User: The target is the IST1-like protein from Salix viminalis, possibly just one domain of it: MGFWKIWNGGGCNSKTAAKMAVARIKLLRNKREAVMRQMRRDIALLLRSGQDATARIRVEHVIREQNVFAANEFIELFCELVVSRLSIIAKRRECPADLKEGIASLIFASPRCSEIPELVALRKIFEKKYGKDFVSAATDLRPNSGVNRLLIDKLSVRPPSGEVKLKVMKEIANIDNYIRLFS
The starting minibinder is: MAIEFSEEEVQKYRERFSDLSEILGLTERDLETIIEALKEFDSKEEAEDFVKFFVESLRAEAQ

Folding the sequences together gives this model.
């Protein structure tokens, strides 16, 4: 049974979807921290063996995981905002101005964060409430969509710069040397 | 407003997630994360609904 059948048959409201998203993000964070720790260890080994070119290729993946980690923190914050303001959201026909950033950001994140399927449910709920144009403005980053700029950056598909790669490689090497000297 | 769960209720939820821990690599930290999330719902009925949807979602992803 696919996730879509569960959501379509379940009658999930925005509070439940947002709280499920928060719970999922916390689980993903636990797992991502462990994965990033192992990736850094693997890169440290490459650097010790003089395989700098291979390490440079692999470090791009670490940077992308760091960006996802940061994006998920924003998404969690915006989900919590929606939960805290459900009464205001329910009362008003139009999206409240002070909630536009949070709501638009969750909609923007929905097609970009496949690990958080609850965001699809939230997007559908907001589409029903505010209309398709409101949703497309956020997903497509039209002018004045309201989407958080830092979230846009963290979910960007642009490859990291060589300077960023070198910085992260140096951090990994420095931490590895510290651990080896003092463990 | 956090709702309270008895130790028996917490253990019941832990058992419902136990079959997924091997498939998804859920740690003790993960289970505590889920249990704390349950306390943030307005009622135990809503928390139970969350558990039903969340377990099914995790099961579907494990397929």
């Amino acid at each position: 049974m696919g996730f879509w059948k569960i959501w379509n048959g379940g009658g999930c409201n925005s509070k439940t979807a947002a709280k499920m998203a928060v719970a999922r993000i916390k689980l993903l964070r636990n797992k991502r921290e462990a994965v990033m720790r192992q990736m850094r260890r693997d890169i440290a080994l490459l650097l010790r063996s003089g395989q700098d070119a291979t390490a440079r290729i692999r470090v791009e993946h670490v940077i992308r995981e760091q960006n996802v980690f940061a994006a998920n923190e924003f998404i969690e914050l915006f989900c919590e905002l929606v939960v805290s303001r459900l009464s205001i959201i329910a009362k008003r026909r139009e999206c409240p101005a002070d909630l536009k950033e949070g709501i638009a950001s969750l909609i923007f994140a929905s097609p970009r964060c496949s690990e958080i399927p609850e965001l699809v449910a939230l997007r559908k709920i907001f589409e029903k409430k505010y209309g398709k144009d409101f949703v497309s403005a956020a997903t497509d980053l039209r002018p004045n969509s309201g989407v958080n700029r830092l979230l846009i950056d963290k979910l960007s598909v642009r490859p990291p710069s060589g300077e960023v790669k070198l910085k992260v490689m140096k951090e990994i090497a420095n931490i590895d040397n510290y651990i080896r000297l003092f463990s | 407003m956090a709702i309270e769960f008895s130790e028996e209720e917490v253990q019941k939820y832990r058992e419902r997630f136990s079959d997924l821990s091997e498939i998804l690599g859920l740690t003790e930290r993960d289970l505590e994360t889920i249990i704390e999330a349950l306390k943030e719902f307005d009622s135990k009925e809503e928390a139970e609904d969350f558990v039903k949807f969340f377990v099914e979602s995790l099961r579907a992803e494990a397929q």
Where do they meet?

Expert: The binder's second and third helices and their connecting loop lie against a helical stretch of the target. There, the target's hydrophobic Met20, Ala23 and Leu27 sit among its charged or polar Lys15, Lys19, Arg24, Lys26, Asn30 and Glu33. All structures and binding changes here are computed, not measured in a lab. Each variant is compared with the template, the best design so far.

User: Is the binder predicted to hold tighter, looser or the same with Asp30Gln and Phe41Glu?

Expert: Much looser, with no reliable pose. In the template, Asp30 touches the target's Leu27 and hydrogen-bonds to its Asn30, while loop residue Phe41 rests on the target's Lys19. Glutamate could complement that lysine's charge, but cannot cover its carbon chain as a ring does. Either replacement could be responsible.

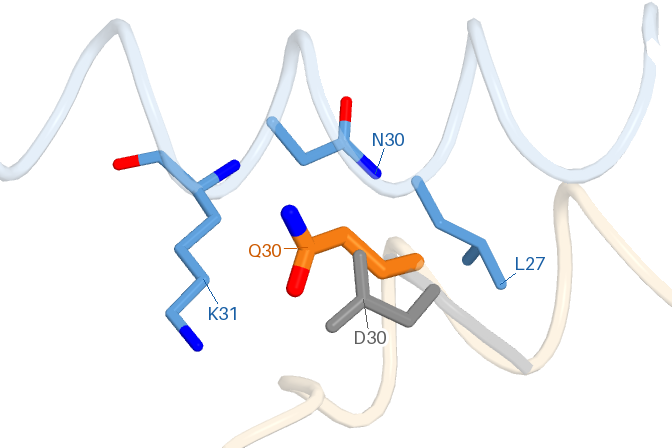
Asp30Gln overlaid on the template's pose near target Leu27, Asn30 and Lys31, with the old side chain gray, the new one orange and target residues blue. Dashes in these pictures mark polar contacts in a single prediction; the text follows the consensus of the predictions, so the two can differ.

User: How do Phe41Asp and Phe53Gln alter predicted recognition of the target?

Expert: Recognition worsens sharply, and the binder finds no convincing position. Phe53, in the third helix, normally lies against the target's Ile6 and Met20. Exchanging both rings for polar groups probably removes too much hydrophobic surface.

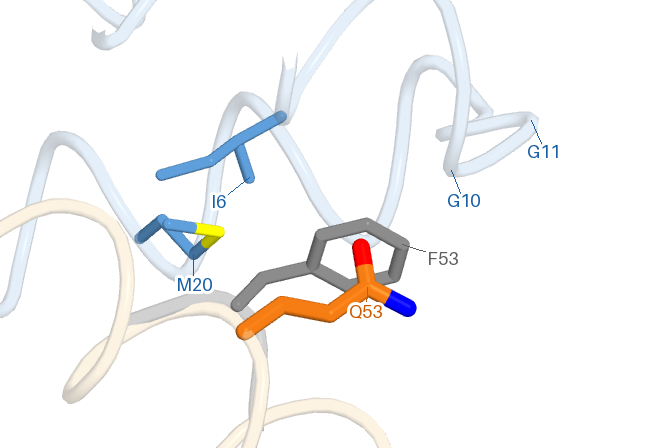
Phe53Gln overlaid on the template's pose near target Ile6, Gly10, Gly11 and Met20.

User: Does the Arg29Lys, Glu56Asp variant gain or lose predicted affinity?

Expert: Neither, so the template stays. Arg29, in the second helix, touches and hydrogen-bonds to the target's Asn30 and forms a salt bridge with its Glu33. In a shifted pose, lysine loses the hydrogen bond but keeps the rest, suggesting that a long, positive side chain suffices. Neither acid at binder position 56 makes a steady contact.

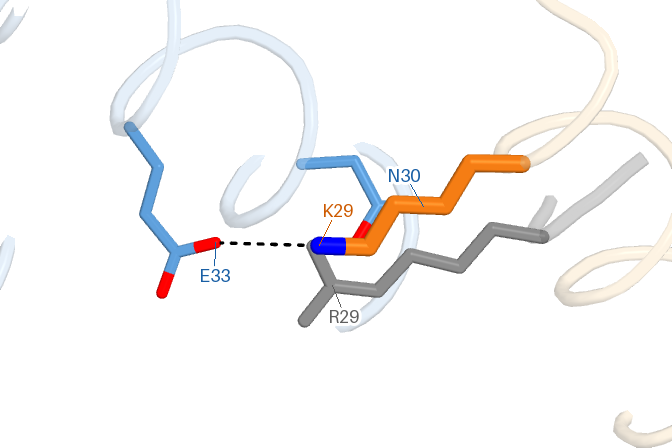
Arg29Lys beside target Asn30 and Glu33.

User: Quick question: do Arg29Trp and Ala60Ser improve predicted binding?

Expert: No, it gets worse, and the pose is uncertain. Tryptophan is bulky and uncharged, so it cannot reproduce the salt bridge to the target's Glu33. Ala60 has no steady target contact in the template, making the arginine's loss the likelier cause.

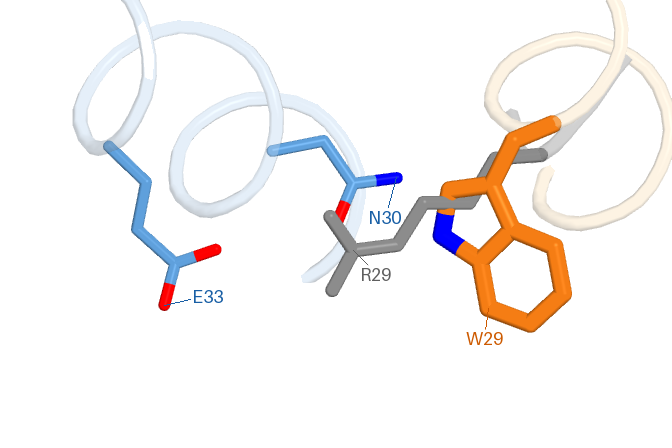
Arg29Trp beside target Asn30 and Glu33.

User: Verdict on Glu7Pro with Val55Ala?

Expert: Strongly beneficial in the prediction, and this variant becomes the template. Neither position, in the first and third helices respectively, steadily touches the target before or after. Contacts appear elsewhere: the binder's Glu46 meets target Lys15, Phe53 reaches target Cys12, and Ser57 hydrogen-bonds to target Glu118. The pair may adjust how the binder's helices settle, but their contributions cannot be separated.

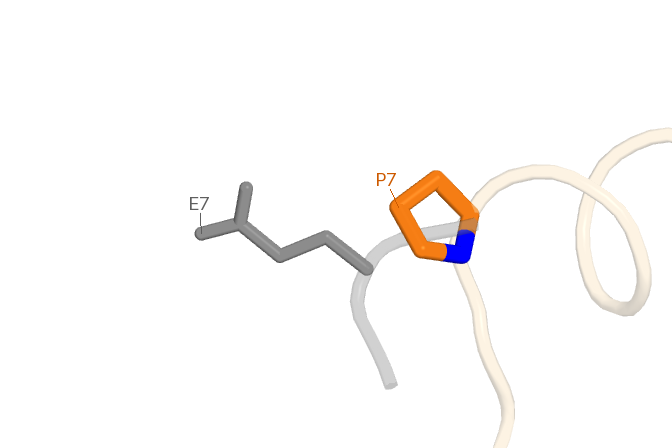
Glu7Pro, with no target residue close enough to draw.

User: Tighter, looser or the same with Phe53Asn and Glu56Gly?

Expert: Much looser, by prediction, with no dependable pose. Phe53 now covers the target's Cys12, Thr16 and Met20, a job that small, polar asparagine seems poorly suited to. Glu56 only grazes the target's Ile6, though glycine there could destabilise the binder's helix.

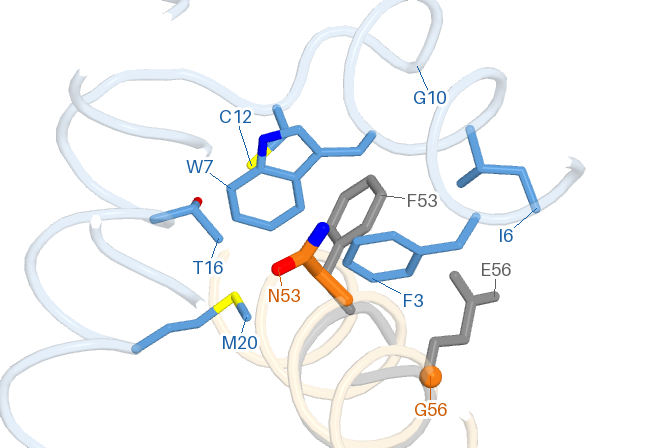
Phe53Asn and Glu56Gly overlaid on the template's pose near target Ile6, Cys12, Thr16 and Met20.

User: What do Thr33Ile and Ser57Tyr do to recognition?

Expert: Predicted recognition worsens greatly, leaving no trustworthy pose. The template's Thr33 touches the target's Lys26 and Leu27 and hydrogen-bonds to its Asn30, while Ser57 hydrogen-bonds to the target's Arg24 and Glu118. Both small hydroxyl-bearing side chains change at once, so neither can be singled out.

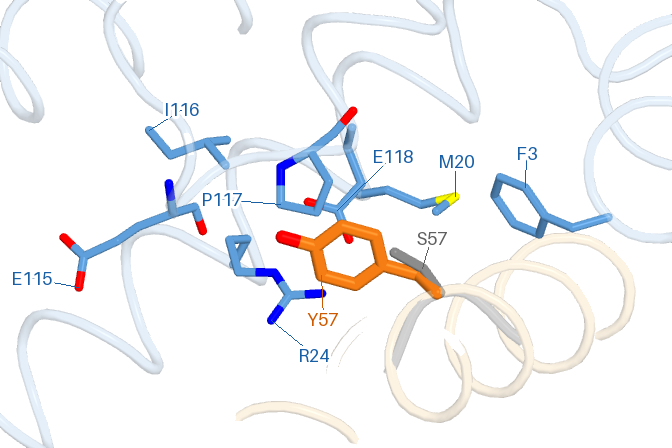
Ser57Tyr overlaid on the template's pose near target Met20, Arg24, Pro117 and Glu118.

User: Is affinity gained or lost when Ser57Tyr comes with Glu56Ala?

Expert: Predicted affinity stays about level, and the template is kept. Tyrosine trades serine's hydrogen bonds for packing against the target's Trp7, Met20, Pro117 and Glu118, while Ala56 touches the target's Phe3. The new packing may offset the lost bonds. The tyrosine can therefore be accommodated, depending on what accompanies it.

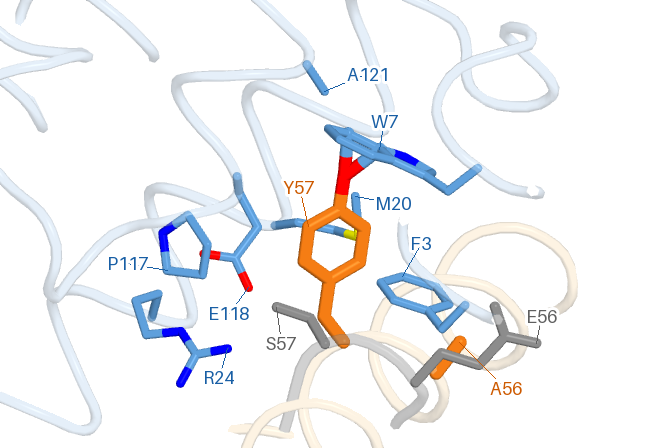
Ser57Tyr and Glu56Ala near target Phe3, Trp7, Met20, Pro117 and Glu118.

User: Do Arg29Asn and Glu46Gln make it bind better?

Expert: No, predicted binding is far worse, without a credible pose. The replacements neutralise salt bridges at opposite ends of the interface: Arg29 to target Glu33, and Glu46, in the third helix, to target Lys15. Amides can hydrogen-bond, but probably cannot make up for that lost attraction.

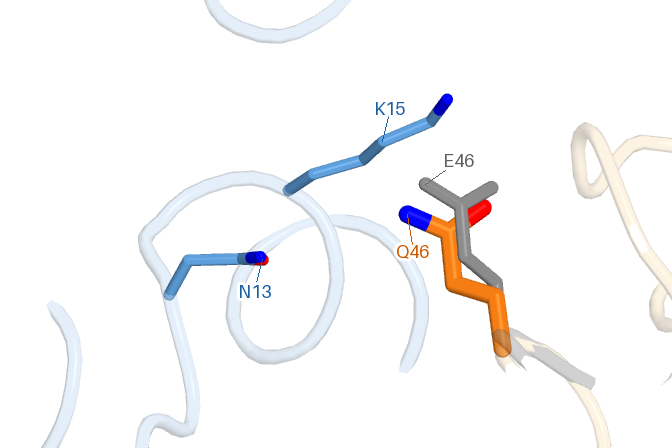
Glu46Gln overlaid on the template's pose near target Asn13 and Lys15.

User: Your verdict on Ile34Arg with Glu46Lys?

Expert: Strongly detrimental in the prediction, and no pose is well supported. Ile34, in the second helix, normally packs against the target's Leu27. Arginine brings charge to that hydrophobic contact, while Lys46 would face the like-charged target Lys15. Either mismatch could explain the result.

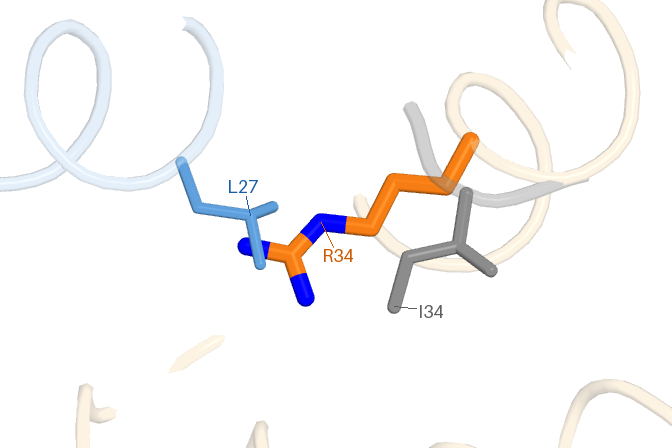
Ile34Arg overlaid on the template's pose beside target Leu27.

User: Do Arg29Leu and Leu58Met tighten or loosen the hold?

Expert: They are predicted to loosen it greatly. Leucine still touches the target's Asn30, but loses both the hydrogen bond and the salt bridge to target Glu33. Met58 only brushes the target's Arg24 and Leu27, where Leu58 grazes Arg24, and the binder's Glu46 stops packing against target Lys15. Packing alone seems insufficient at binder position 29.

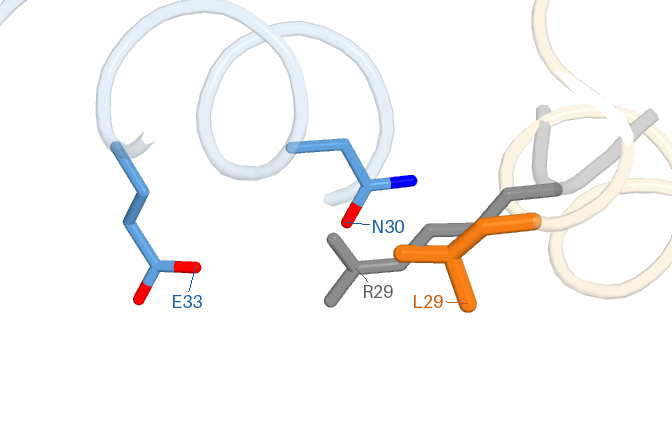
Arg29Leu beside target Asn30 and Glu33.

User: How does recognition change with Arg29Glu and Asp42Glu?

Expert: It worsens sharply in the prediction, and the binder adopts a different pose. Glu29 makes no steady contact, plausibly because the target's Glu33 repels it. In the binder's loop, Asp42's salt bridge to target Lys15 gives way to a contact between Glu42 and target Gly11.

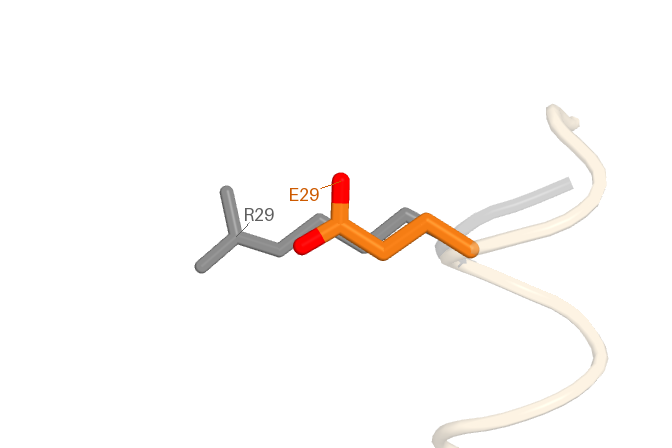
Arg29Glu with the old binder overlaid on the new pose, and no target residue close enough to draw.

User: Does the Phe41Trp, Glu46Leu variant gain or lose affinity?

Expert: It loses a great deal of predicted affinity. Tryptophan keeps the contact with target Lys19 and adds target Thr16, but leucine abandons target Lys15. The binder's Phe53 also leaves target Cys12, and Ser57 loses its bond to target Glu118. Every variant so far that removes the acid at 46 fares badly, though always alongside another replacement.

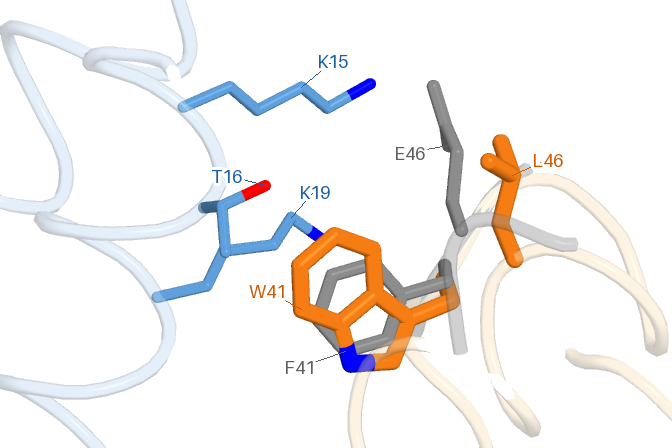
Phe41Trp and Glu46Leu near target Lys15, Thr16 and Lys19.

User: Is binding any better with Asp42Glu and Phe50Val?

Expert: No, it is predicted to be far worse. Phe50, in the third helix, spans the target's Lys19, Met20 and Ala23, whereas valine reaches only Met20. The pose shifts: Glu42 forms salt bridges with target Lys15 and Lys19, but Glu46 trades Lys15 for a hydrogen bond to target Thr16. The new contacts apparently cannot compensate for losing a central ring.

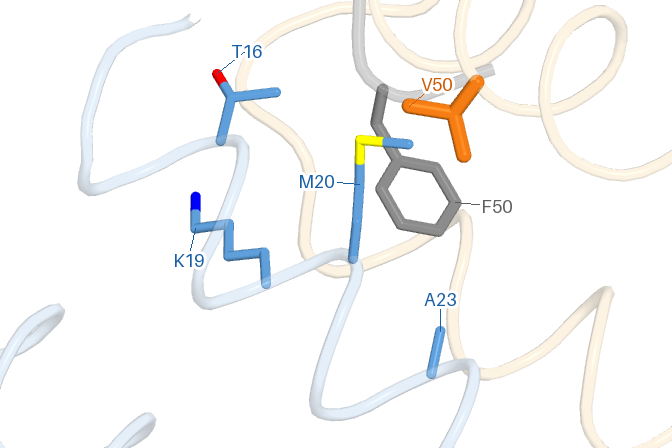
Phe50Val near target Thr16, Lys19, Met20 and Ala23.

User: And the verdict on Phe53Met with Glu56Gly?

Expert: Predicted to be detrimental. Methionine keeps the target's Cys12 and Met20, exchanging its Thr16 for Trp7. Gly56 hardly touches target Phe3, and Glu46 loses its packing against target Lys15. The drop is milder than with Phe53Asn and the same glycine, suggesting that position 53 prefers a hydrophobic side chain.

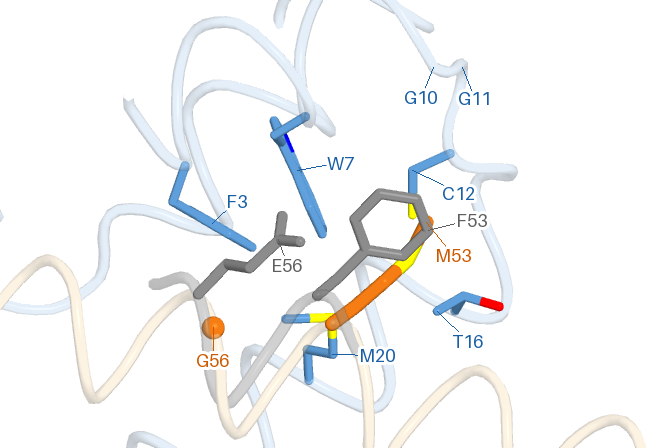
Phe53Met and Glu56Gly near target Phe3, Trp7, Cys12, Thr16 and Met20.

User: Tighter, looser or unchanged with Phe41Lys and Ser57Pro?

Expert: Much looser in the prediction, with no reliable placement. Lysine puts positive charge where the ring rests on target Lys19. Proline cannot make serine's hydrogen bonds to target Arg24 and Glu118, and may distort the third helix. Both are plausible causes.

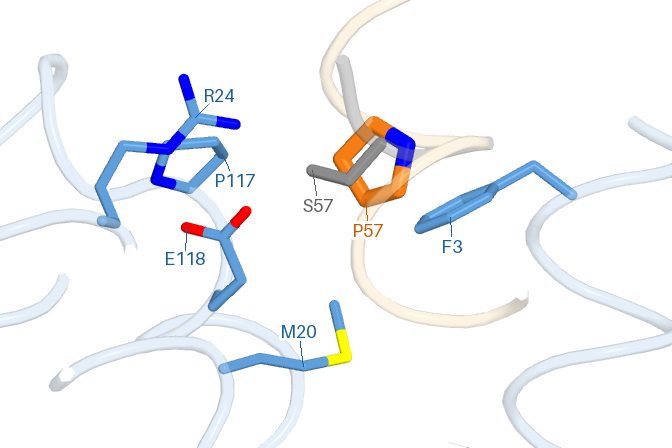
Ser57Pro overlaid on the template's pose near target Arg24, Pro117 and Glu118.

User: How do Thr33Ile and Ser43Thr affect recognition?

Expert: Predicted recognition improves, making this the new template. Isoleucine gives up the hydrogen bond to target Asn30 but keeps packing against target Lys26 and Leu27, whose carbon chains may suit it. Loop position 43 has no steady contact either way. The binder's Glu40 swaps a backbone hydrogen bond with target Lys19 for a salt bridge, while Arg29 loses its bridge to target Glu33, so that bridge is not indispensable. Neither replacement earns sole credit, and the contacts do not explain why isoleucine fares so differently alongside Ser57Tyr.

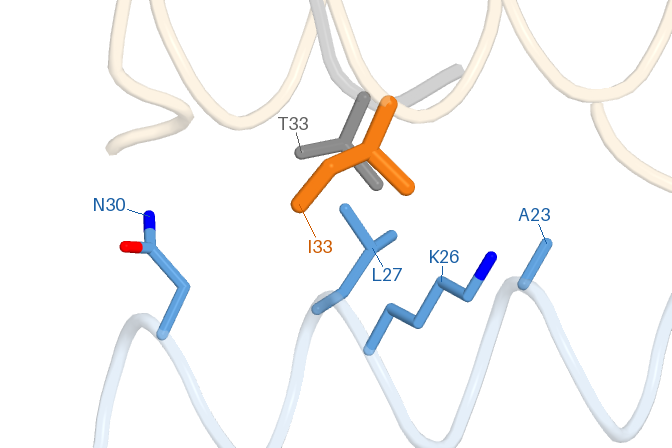
Thr33Ile near target Ala23, Lys26, Leu27 and Asn30.

User: Is affinity gained or lost with Ser18Ala and Ala37Ile?

Expert: Neither, by prediction, so the template stands. Position 18, in the first helix, makes no steady contact. Ile37, in the second, packs against target Ala23, which alanine only skims. The binder's Phe50 gains target Lys19 and Phe53 exchanges target Trp7 for Thr16, but Ile34 loses target Leu27. The extra bulk seems merely to redistribute packing.

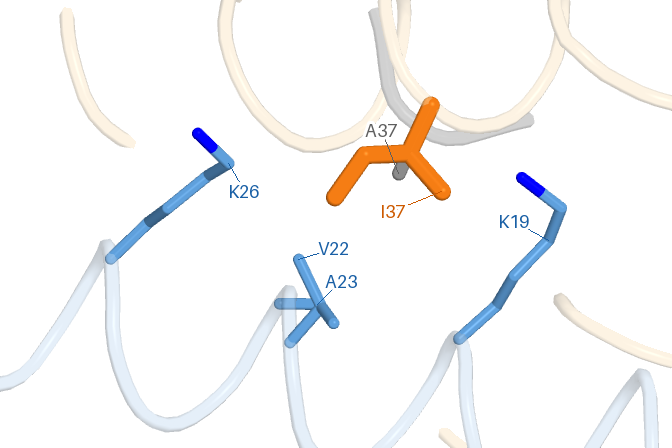
Ala37Ile near target Lys19, Val22, Ala23 and Lys26.

User: Which design is best overall?

Expert: The one carrying Glu7Pro, Val55Ala, Thr33Ile and Ser43Thr. It is predicted to bind far better than the start, with a confidently modelled interface: MAIEFSPEEVQKYRERFSDLSEILGLTERDLEIIIEALKEFDTKEEAEDFVKFFAESLRAEAQ

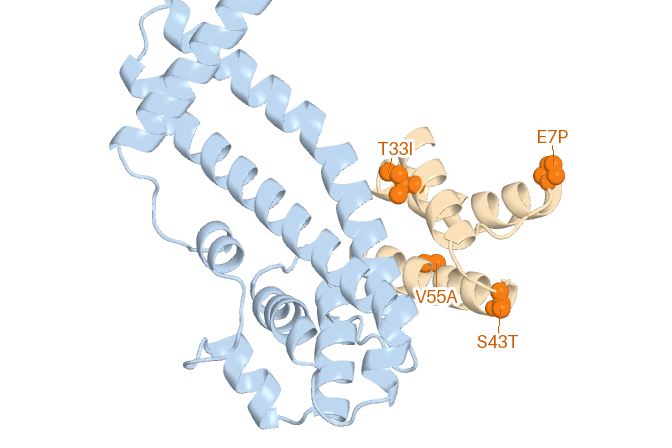
The final complex, with the target pale blue, the binder pale orange and side chains that differ from the start as orange spheres.

User: What does this target want from a binder?

Expert: The predictions favor a hydrophobic centre with matched polar edges, though paired replacements make each position's role an inference. In the centre, the binder's Phe50, Phe53 and Phe54 cover the target's Met20 and its neighbours, with Phe54 never varied. Ile33 and Ile34 pack against target Leu27, and Phe41 rests on target Lys15 and Lys19.

Around that centre, the favored binder offers acids to the target's positive residues: Asp42 and Glu46 to Lys15, Glu40 to Lys19, and Glu61 to Arg24. Its Arg29 and Asp30 hydrogen-bond to target Asn30, and Ser57 to target Arg24 and Glu118. Lysine at 29 is tolerated alongside Glu56Asp, and tyrosine at 57 alongside Glu56Ala. Positions away from the interface can matter too.

The predictions argue against shrinking the aromatic side chains or making them polar, placing charge at 34, removing the acid at 46 or the positive charge at 29, and putting glycine or proline within the third helix.